How can a binder cover exposed hydrocarbon while also satisfying the charged and polar groups beside it? That is the problem posed by this site on a nucleotidyltransferase domain-containing protein from Salinibacter ruber, where a helix bearing arginine, serine and isoleucine lies next to a strand with accessible backbone. Every structure and binding outcome described here comes from computation, not measurement.

The target sequence is: MTVSATNRSKTPPDTSQFARRIIKRLRGIGVRKIILFGSQVWGEPHSDSDLDVLVVLGDSEDPRTSAEKAALYRRVSRPLRDLQREWPLDLLVHSEGMHRNFRARDSAFVRKVLDEGKVIYDASD

The starting binder, a nanobody, is: EVQLVESGGGLVQPGGSLRLSCTTSTSLKRIYALGWYRQAPGKQRELVASIIGPDFITYADSMKGRFTISRDNARNTVFLEMNNLTTEDTAVYYCNAAAYTDTDDDGDYWGQGTQVTVSS

Predicted complex (target, then binder):
Amino acid sequence: MTVSATNRSKTPPDTSQFARRIIKRLRGIGVRKIILFGSQVWGEPHSDSDLDVLVVLGDSEDPRTSAEKAALYRRVSRPLRDLQREWPLDLLVHSEGMHRNFRARDSAFVRKVLDEGKVIYDASD
Amino acid sequence: EVQLVESGGGLVQPGGSLRLSCTTSTSLKRIYALGWYRQAPGKQRELVASIIGPDFITYADSMKGRFTISRDNARNTVFLEMNNLTTEDTAVYYCNAAAYTDTDDDGDYWGQGTQVTVSS
């Protein structure tokens, strides 16, 4: 019994155009920094891979409850809703304090995100 | 508005090199993407290379290894170094910038273009 593969893979999404659209959609919500990471940045992307995105919000208090964490996440995810339909995003959202804690961890993942991730927006520039 | 001025185009023989420059007029802190596009006669404009934010650089597949995009932040200038040129690289090359503006919808700005002609 032989199974034949007949479907063509989708063309990989254009990461640079999606990055531009992400930055544009997040105008005015107080973003400090946006970092792309994961397979689309570190490896050979393919059309089925999610785009891994870390957004650091400035001028936000650190969340203390699950509801406050959800509100922080929705502040970022809501403007990106239509983009997520086109290319699924693995979205991480940090307050400034959450990001300081993230940076302070000494794990292989954290080091790779910070050292090899691609910063596509930085408000301090 | 953001103004972009390209220079460095011209006539070059196959196998040759050119360096394009694009100077932005802006003190706007909201330029978040810079890039080079090209349009050959009878074809659609296509991406050549881009820089998004401080360090995310992308090349179209056919330009990898031959073309290098770079920037000089002190002079508000983006460059395209083109090596090993072929006749298929003949096109008008355009500089592009994306920026936040007072009018949220006018984020893309284009230069007038510089002609690159690769011919024996």

Numbering runs sequentially along each chain, not by an antibody scheme. All changes are in the binder, and each mutant is made from and compared with the template, the best design so far.

What happens on changing phenylalanine 56 to arginine in CDR2 and aspartate 104 to glutamate in CDR3? The mutant is predicted to bind far worse. Phe56 lies against target Thr15, Ala19, Leu36, Lys118 and Ile120, while Asp104 forms a salt bridge with target Arg27. The mutant cannot be placed reliably, but a positive charge plausibly suits neither the nonpolar patch nor its lysine.

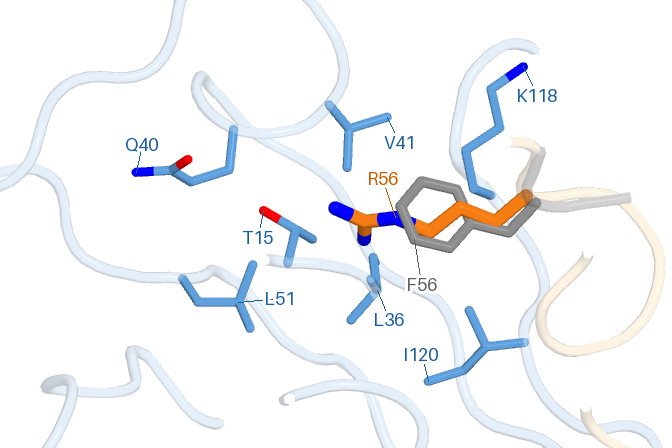
Phenylalanine 56 (gray) to arginine (orange), overlaid on the template's pose, with target residues including Leu36, Lys118 and Ile120 in blue. Throughout, dashed lines are the polar contacts of just the one model drawn; the text counts only contacts that most of the models share.

How does CDR2 respond to isoleucine 52 to serine with glycine 53 to glutamate? The predicted loss is large, and the binding geometry becomes uncertain. Ile52 covers target Ser16, Ala19, Arg20 and Ile120, and Gly53 makes a backbone-to-backbone hydrogen bond with that same Ile120. Serine offers less nonpolar surface, and glutamate may obstruct the close approach of the backbones.

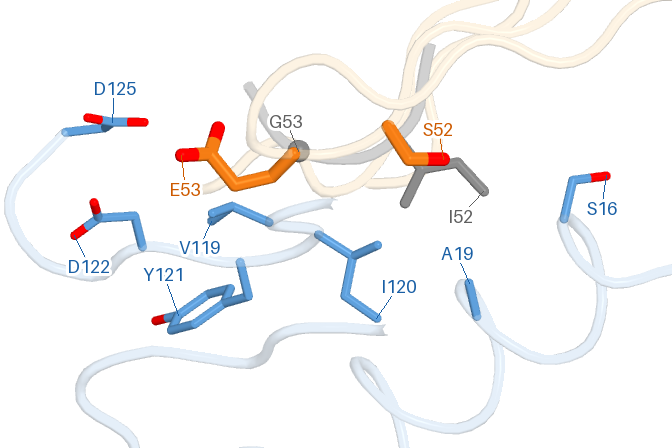
Isoleucine 52 to serine and glycine 53 to glutamate, superimposed on the template's pose near target Ser16, Ala19 and Ile120.

What of proline 54 to methionine in CDR2 with asparagine 96 to isoleucine in CDR3? This pair is predicted to be severely damaging. Pro54 rests on target Val119 and Ile120, and Asn96 hydrogen-bonds to target Arg20. No dependable structure emerges, though losing proline could loosen the loop, and isoleucine's side chain cannot accept a hydrogen bond.

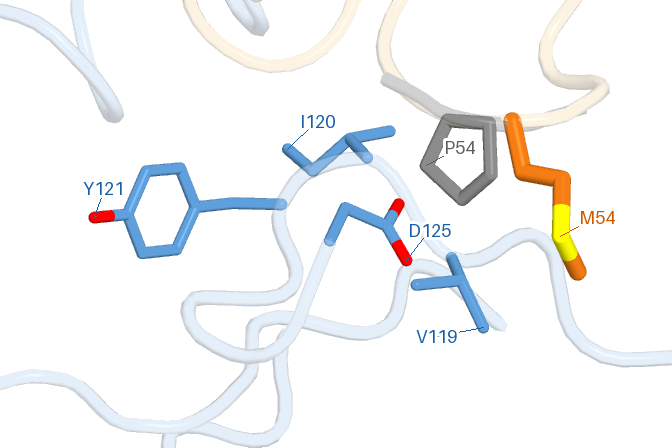
Proline 54 to methionine, laid onto the template's pose beside target Val119, Ile120 and Tyr121.

How does CDR3 fare with aspartate 102 to asparagine and aspartate 108 to tyrosine? The modelled interaction gets much weaker, with no settled orientation. Asp102 only grazes target Arg27, whereas Asp108 forms a salt bridge with target Arg20. Both changes remove negative charge near arginines, and the lost bridge seems the likelier cost.

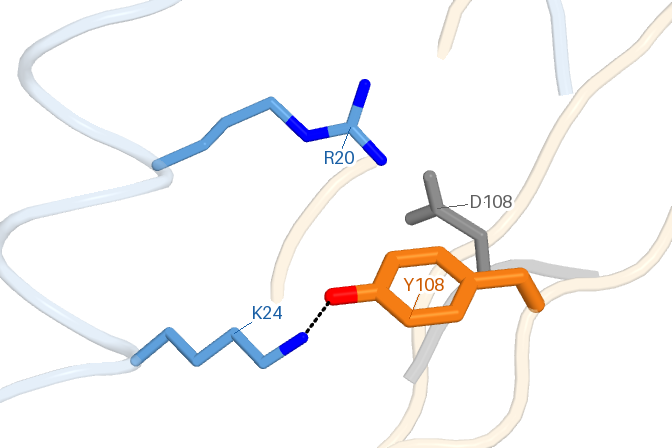
Aspartate 108 to tyrosine, with target Arg20 and Lys24.

What follows from proline 54 to threonine together with tyrosine 100 to aspartate in CDR3? The result is a far poorer predicted binder. Tyr100 lies against target Ile23, Arg27 and Tyr121 and hydrogen-bonds to the Ile23 backbone. The new contacts are uncertain, but both changes replace a packing ring with a small polar side chain, probably leaving nonpolar surface uncovered.

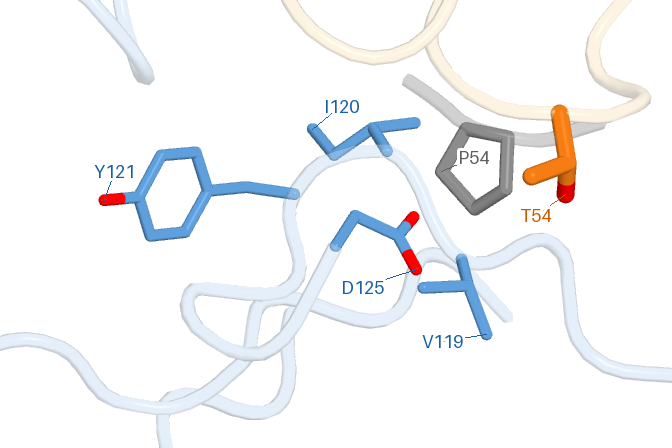
Proline 54 to threonine, near target Val119, Ile120 and Tyr121.

Does anything shift with tyrosine 32 to lysine in CDR1 and aspartate 102 to leucine in CDR3? There is a large predicted loss, and no trustworthy arrangement of the complex. Tyr32 leans on target Ile23. Lysine removes that aromatic face, and both changes make the binder more positive near a basic helix, which may cause repulsion.

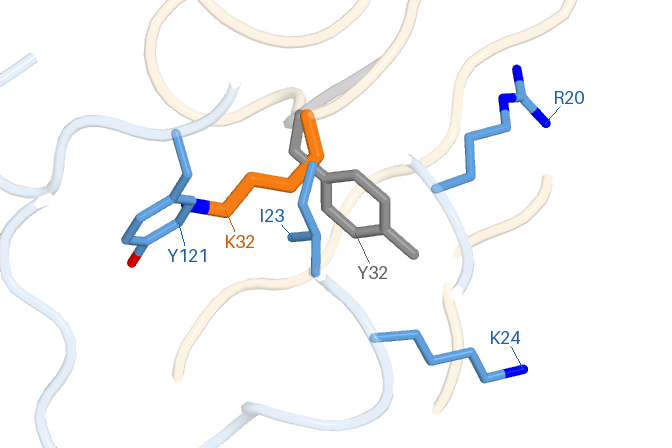
Tyrosine 32 to lysine, overlaid on the template's pose with target Arg20, Ile23 and Lys24.

What do serine 50 to aspartate and isoleucine 52 to valine do in CDR2? They are predicted to be advantageous, and this mutant becomes the template. Ser50 hardly reaches target Ser16, but Asp50 rests against it, hydrogen-bonds to it and forms a salt bridge with target Arg20. The smaller Val52 keeps target Ser16 and Ile120 while giving up Ala19 and Arg20, and binder Phe56 gains contact with Ser16. The new charge pair is a plausible cause, although neither change is tested alone.

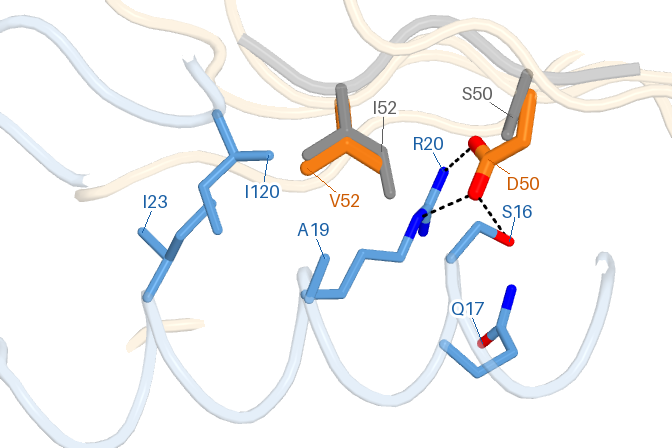
Serine 50 to aspartate and isoleucine 52 to valine, with target Ser16, Gln17, Arg20 and Ile120.

What does aspartate 108 to phenylalanine do by itself? The mutant is predicted to bind much worse. A neutral ring cannot replace the salt bridge to target Arg20, and no convincing complex forms in the model. Even with binder Asp50 now engaging that arginine, the CDR3 carboxylate appears to matter, in keeping with the earlier mutant that has tyrosine here.

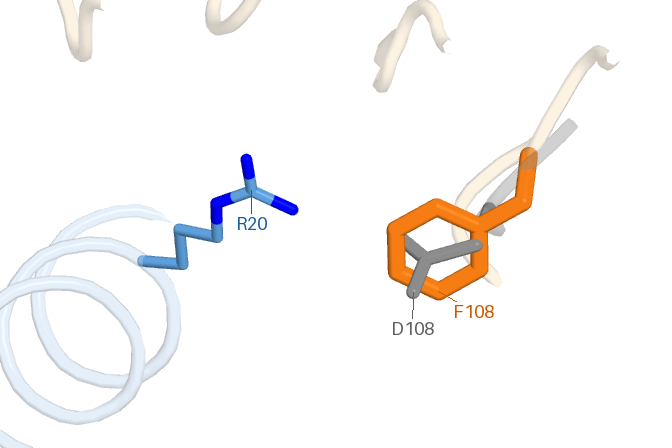
Aspartate 108 to phenylalanine, beside target Arg20.

And phenylalanine 56 to tryptophan, alone? The modelled interaction becomes far weaker. In this template Phe56 fits among target Thr15, Ser16, Leu36, Lys118 and Ile120. Tryptophan is also aromatic and largely nonpolar, so its size or shape is the probable difficulty, though its placement is too uncertain to show a clash.

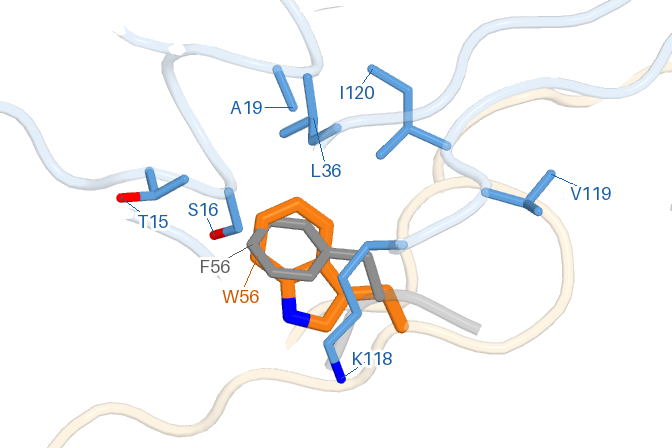
Phenylalanine 56 to tryptophan, among target Thr15, Leu36, Lys118 and Ile120.

What is the effect of asparagine 96 to glycine, at the base of CDR3? It is predicted to be highly damaging. Glycine deletes the amide that hydrogen-bonds to target Arg20, and the binder no longer has a well-defined position. The missing bond, extra backbone flexibility or both could be responsible.

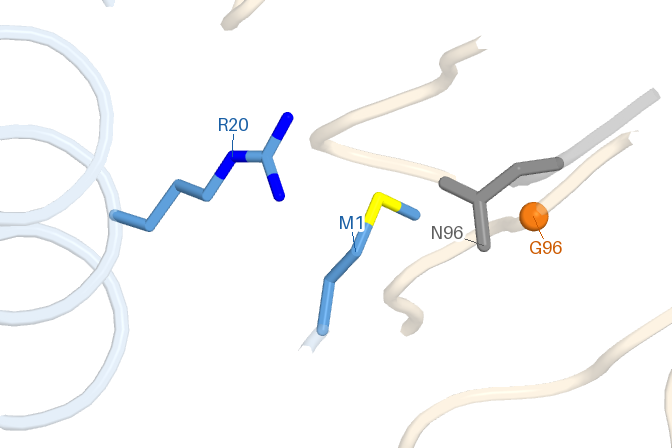
Asparagine 96 to glycine, with target Met1 and Arg20.

How does tyrosine 100 to aspartate behave when Pro54 is left in place? It gives a large predicted loss on its own. Aspartate could in principle pair with target Arg27, but no reliable model supports this. The ring's packing against target Ile23, Arg27 and Tyr121, or its hydrogen bond to the backbone, seems worth more than the added charge.

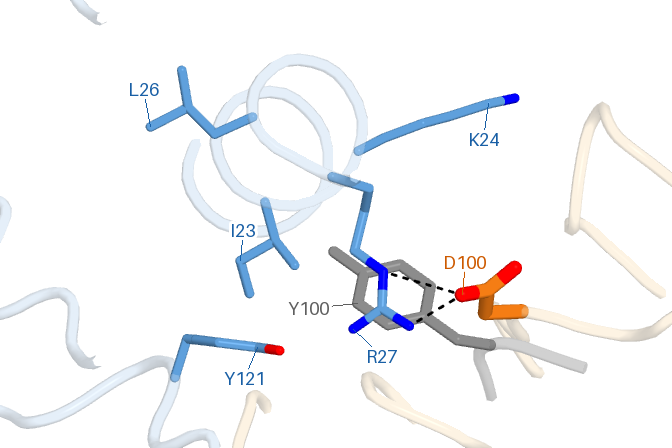
Tyrosine 100 to aspartate, near target Ile23, Arg27 and Tyr121.

What comes of phenylalanine 56 to leucine combined with tyrosine 100 to phenylalanine? This is a far better predicted binder, and both changes enter the template. Leu56 keeps only target Lys118 and Ile120, while Phe100 keeps target Ile23 and Arg27 but loses Tyr121 and the hydrogen bond. Elsewhere, binder Val52 reaches target Arg20, and binder Asp55 gains contact with target Lys118 and a backbone-to-backbone hydrogen bond with Val119. Leucine may let CDR2 settle closer to the strand, but the credit cannot be divided between the changes.

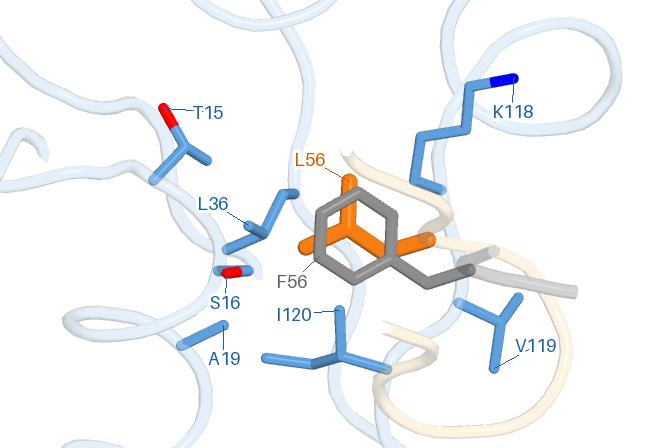
Phenylalanine 56 to leucine, with target Leu36, Lys118, Val119 and Ile120.

Where do glycine 53 to methionine and asparagine 96 to glutamate lead? The mutant is predicted to bind far worse. Glu96 turns the hydrogen bond with target Arg20 into a salt bridge, and binder Leu47, Asp50 and Thr58 add packing. However, Met53 only brushes target Val119 and Ile120, without glycine's backbone bond. Binder Pro54 leaves both residues, and Val52 leaves target Arg20. Separation from the strand probably outweighs the additions.

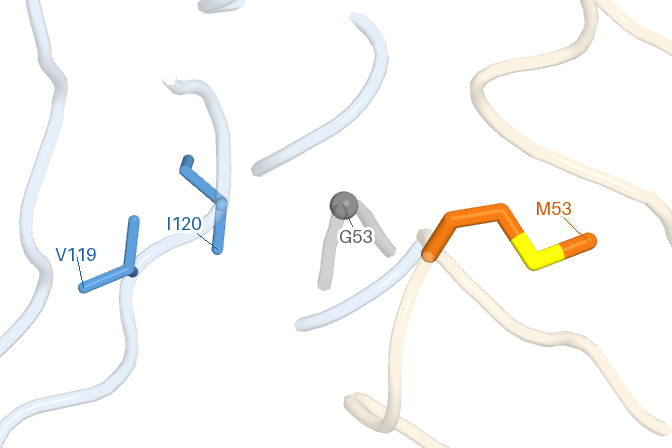
Glycine 53 to methionine, beside target Val119 and Ile120.

How does CDR1 take tyrosine 32 to phenylalanine and glycine 35 to serine? The modelled interaction gets weaker. Phe32 keeps target Ile23 and adds Arg20 and Lys24, while position 35 scarcely meets Arg20 before or after. Yet the hydrogen bonds from binder Tyr37 to target Gln17 and from binder Asn96 to Arg20 disappear, as does Val52's contact with target Ile120. The extra packing apparently fails to compensate.

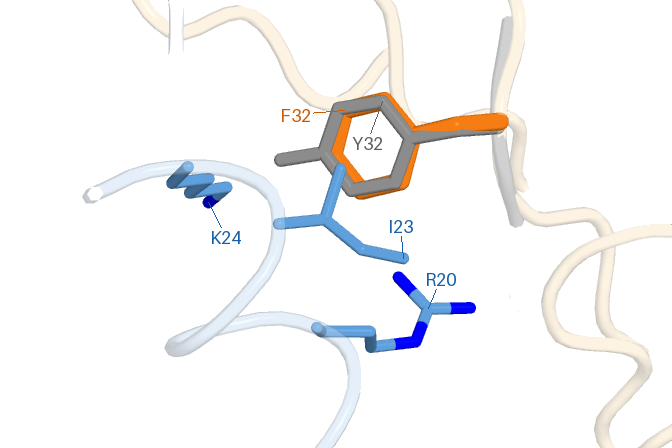
Tyrosine 32 to phenylalanine, with target Arg20, Ile23 and Lys24.

What about leucine 56 to serine? The predicted loss is large. Leucine sits against target Lys118 and Ile120, whereas serine merely skims the strand. Binder Pro54 trades target Ile120 for Tyr121, and binder Asp55 and Val52 lose target Lys118 and Arg20, respectively. Some nonpolar bulk here seems necessary to seat the whole loop.

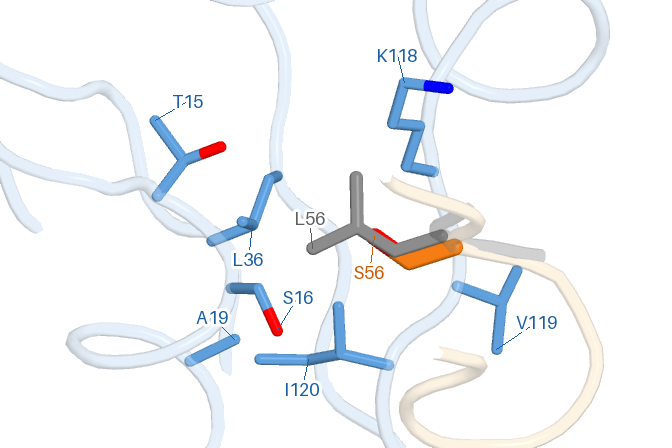
Leucine 56 to serine, near target Lys118, Val119 and Ile120.

How does glycine 53 to methionine fare when paired with leucine 56 to isoleucine? The mutant is a much poorer predicted binder, and its contacts cannot be assigned with confidence. Methionine may again disrupt the backbone bond to target Ile120. Isoleucine, which branches nearer the backbone than leucine, could also fit differently against target Lys118 and Ile120.

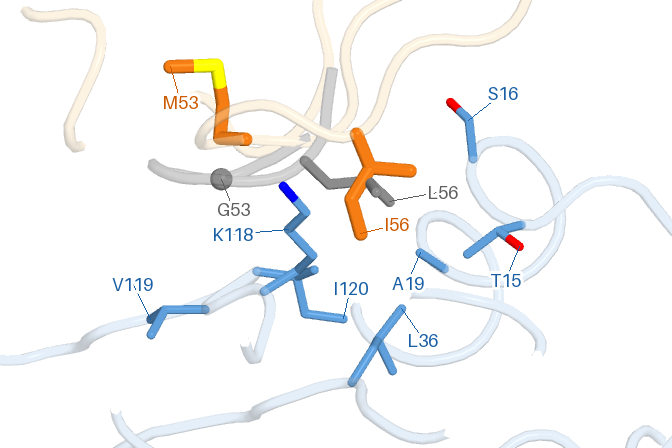
Glycine 53 to methionine and leucine 56 to isoleucine, with target Lys118, Val119 and Ile120.

What results from alanine 33 to tyrosine in CDR1 with asparagine 96 to aspartate? Together they are predicted to be very damaging. Tyr33 keeps alanine's contact with target Arg20 and adds packing and a hydrogen bond to Gln17, while Asp96 forms a salt bridge with Arg20. But binder Asp50 loses its own bridge and its packing on target Ser16, and Val52 also loses Arg20. The new partners seem to displace the established ones.

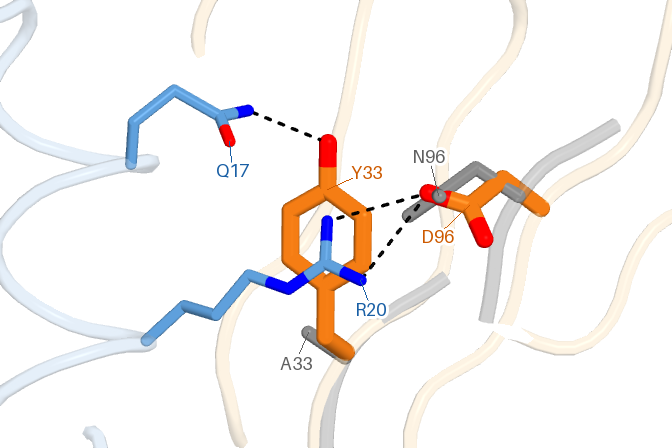
Alanine 33 to tyrosine and asparagine 96 to aspartate, with target Gln17 and Arg20.

Does threonine 58 to valine in CDR2 make a difference? It brings a predicted gain and is carried forward. Valine has nearly threonine's shape, with a methyl replacing the hydroxyl, and both rest on target Ser16, so the contacts do not explain the result. A methyl may simply cost less to remove from water.

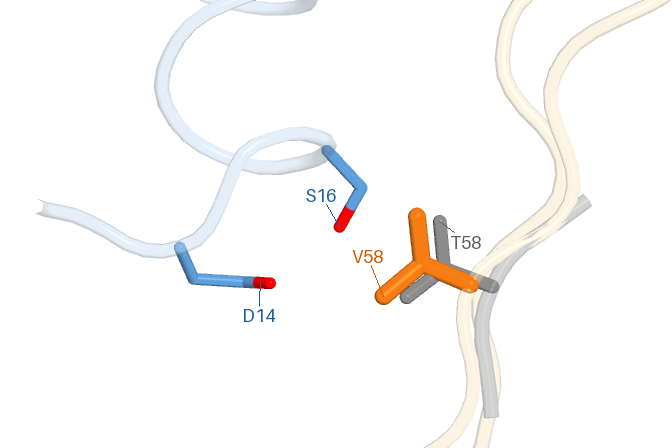
Threonine 58 to valine, near target Asp14 and Ser16.

This last mutant is the best design overall and is predicted to bind far better than the start, with a confidently modelled interface. It combines serine 50 to aspartate, isoleucine 52 to valine, phenylalanine 56 to leucine, threonine 58 to valine and tyrosine 100 to phenylalanine.

Its sequence is: EVQLVESGGGLVQPGGSLRLSCTTSTSLKRIYALGWYRQAPGKQRELVADIVGPDLIVYADSMKGRFTISRDNARNTVFLEMNNLTTEDTAVYYCNAAAFTDTDDDGDYWGQGTQVTVSS

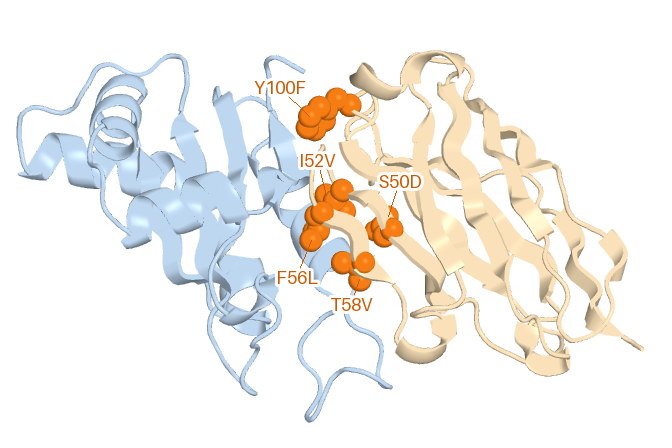
The final complex, with the target pale blue, the binder pale orange and side chains that differ from the start as orange spheres.

The predictions favor a binder whose CDR2 lies close along the target strand, with Gly53 and Asp55 bonding to the backbones of target Ile120 and Val119, and Pro54 packing between them. Moderate nonpolar side chains suit binder positions 52, 56 and 58. Around target Arg20, the favored arrangement is binder Asp50, Asp108 and neutral Asn96 beside a small Ala33, while framework Tyr37 hydrogen-bonds to target Gln17. Aromatic rings at binder positions 32 and 100 cover target Ile23, and the hydroxyl at 100 appears dispensable.

The predictions argue against tryptophan or serine at binder position 56, glycine at 96, aspartate at 100 and a ring in place of Asp108. Less directly, because the evidence comes from paired changes, they also disfavor a long side chain at 53, added positive charge, and new contacts with target Arg20 that come at the expense of existing ones.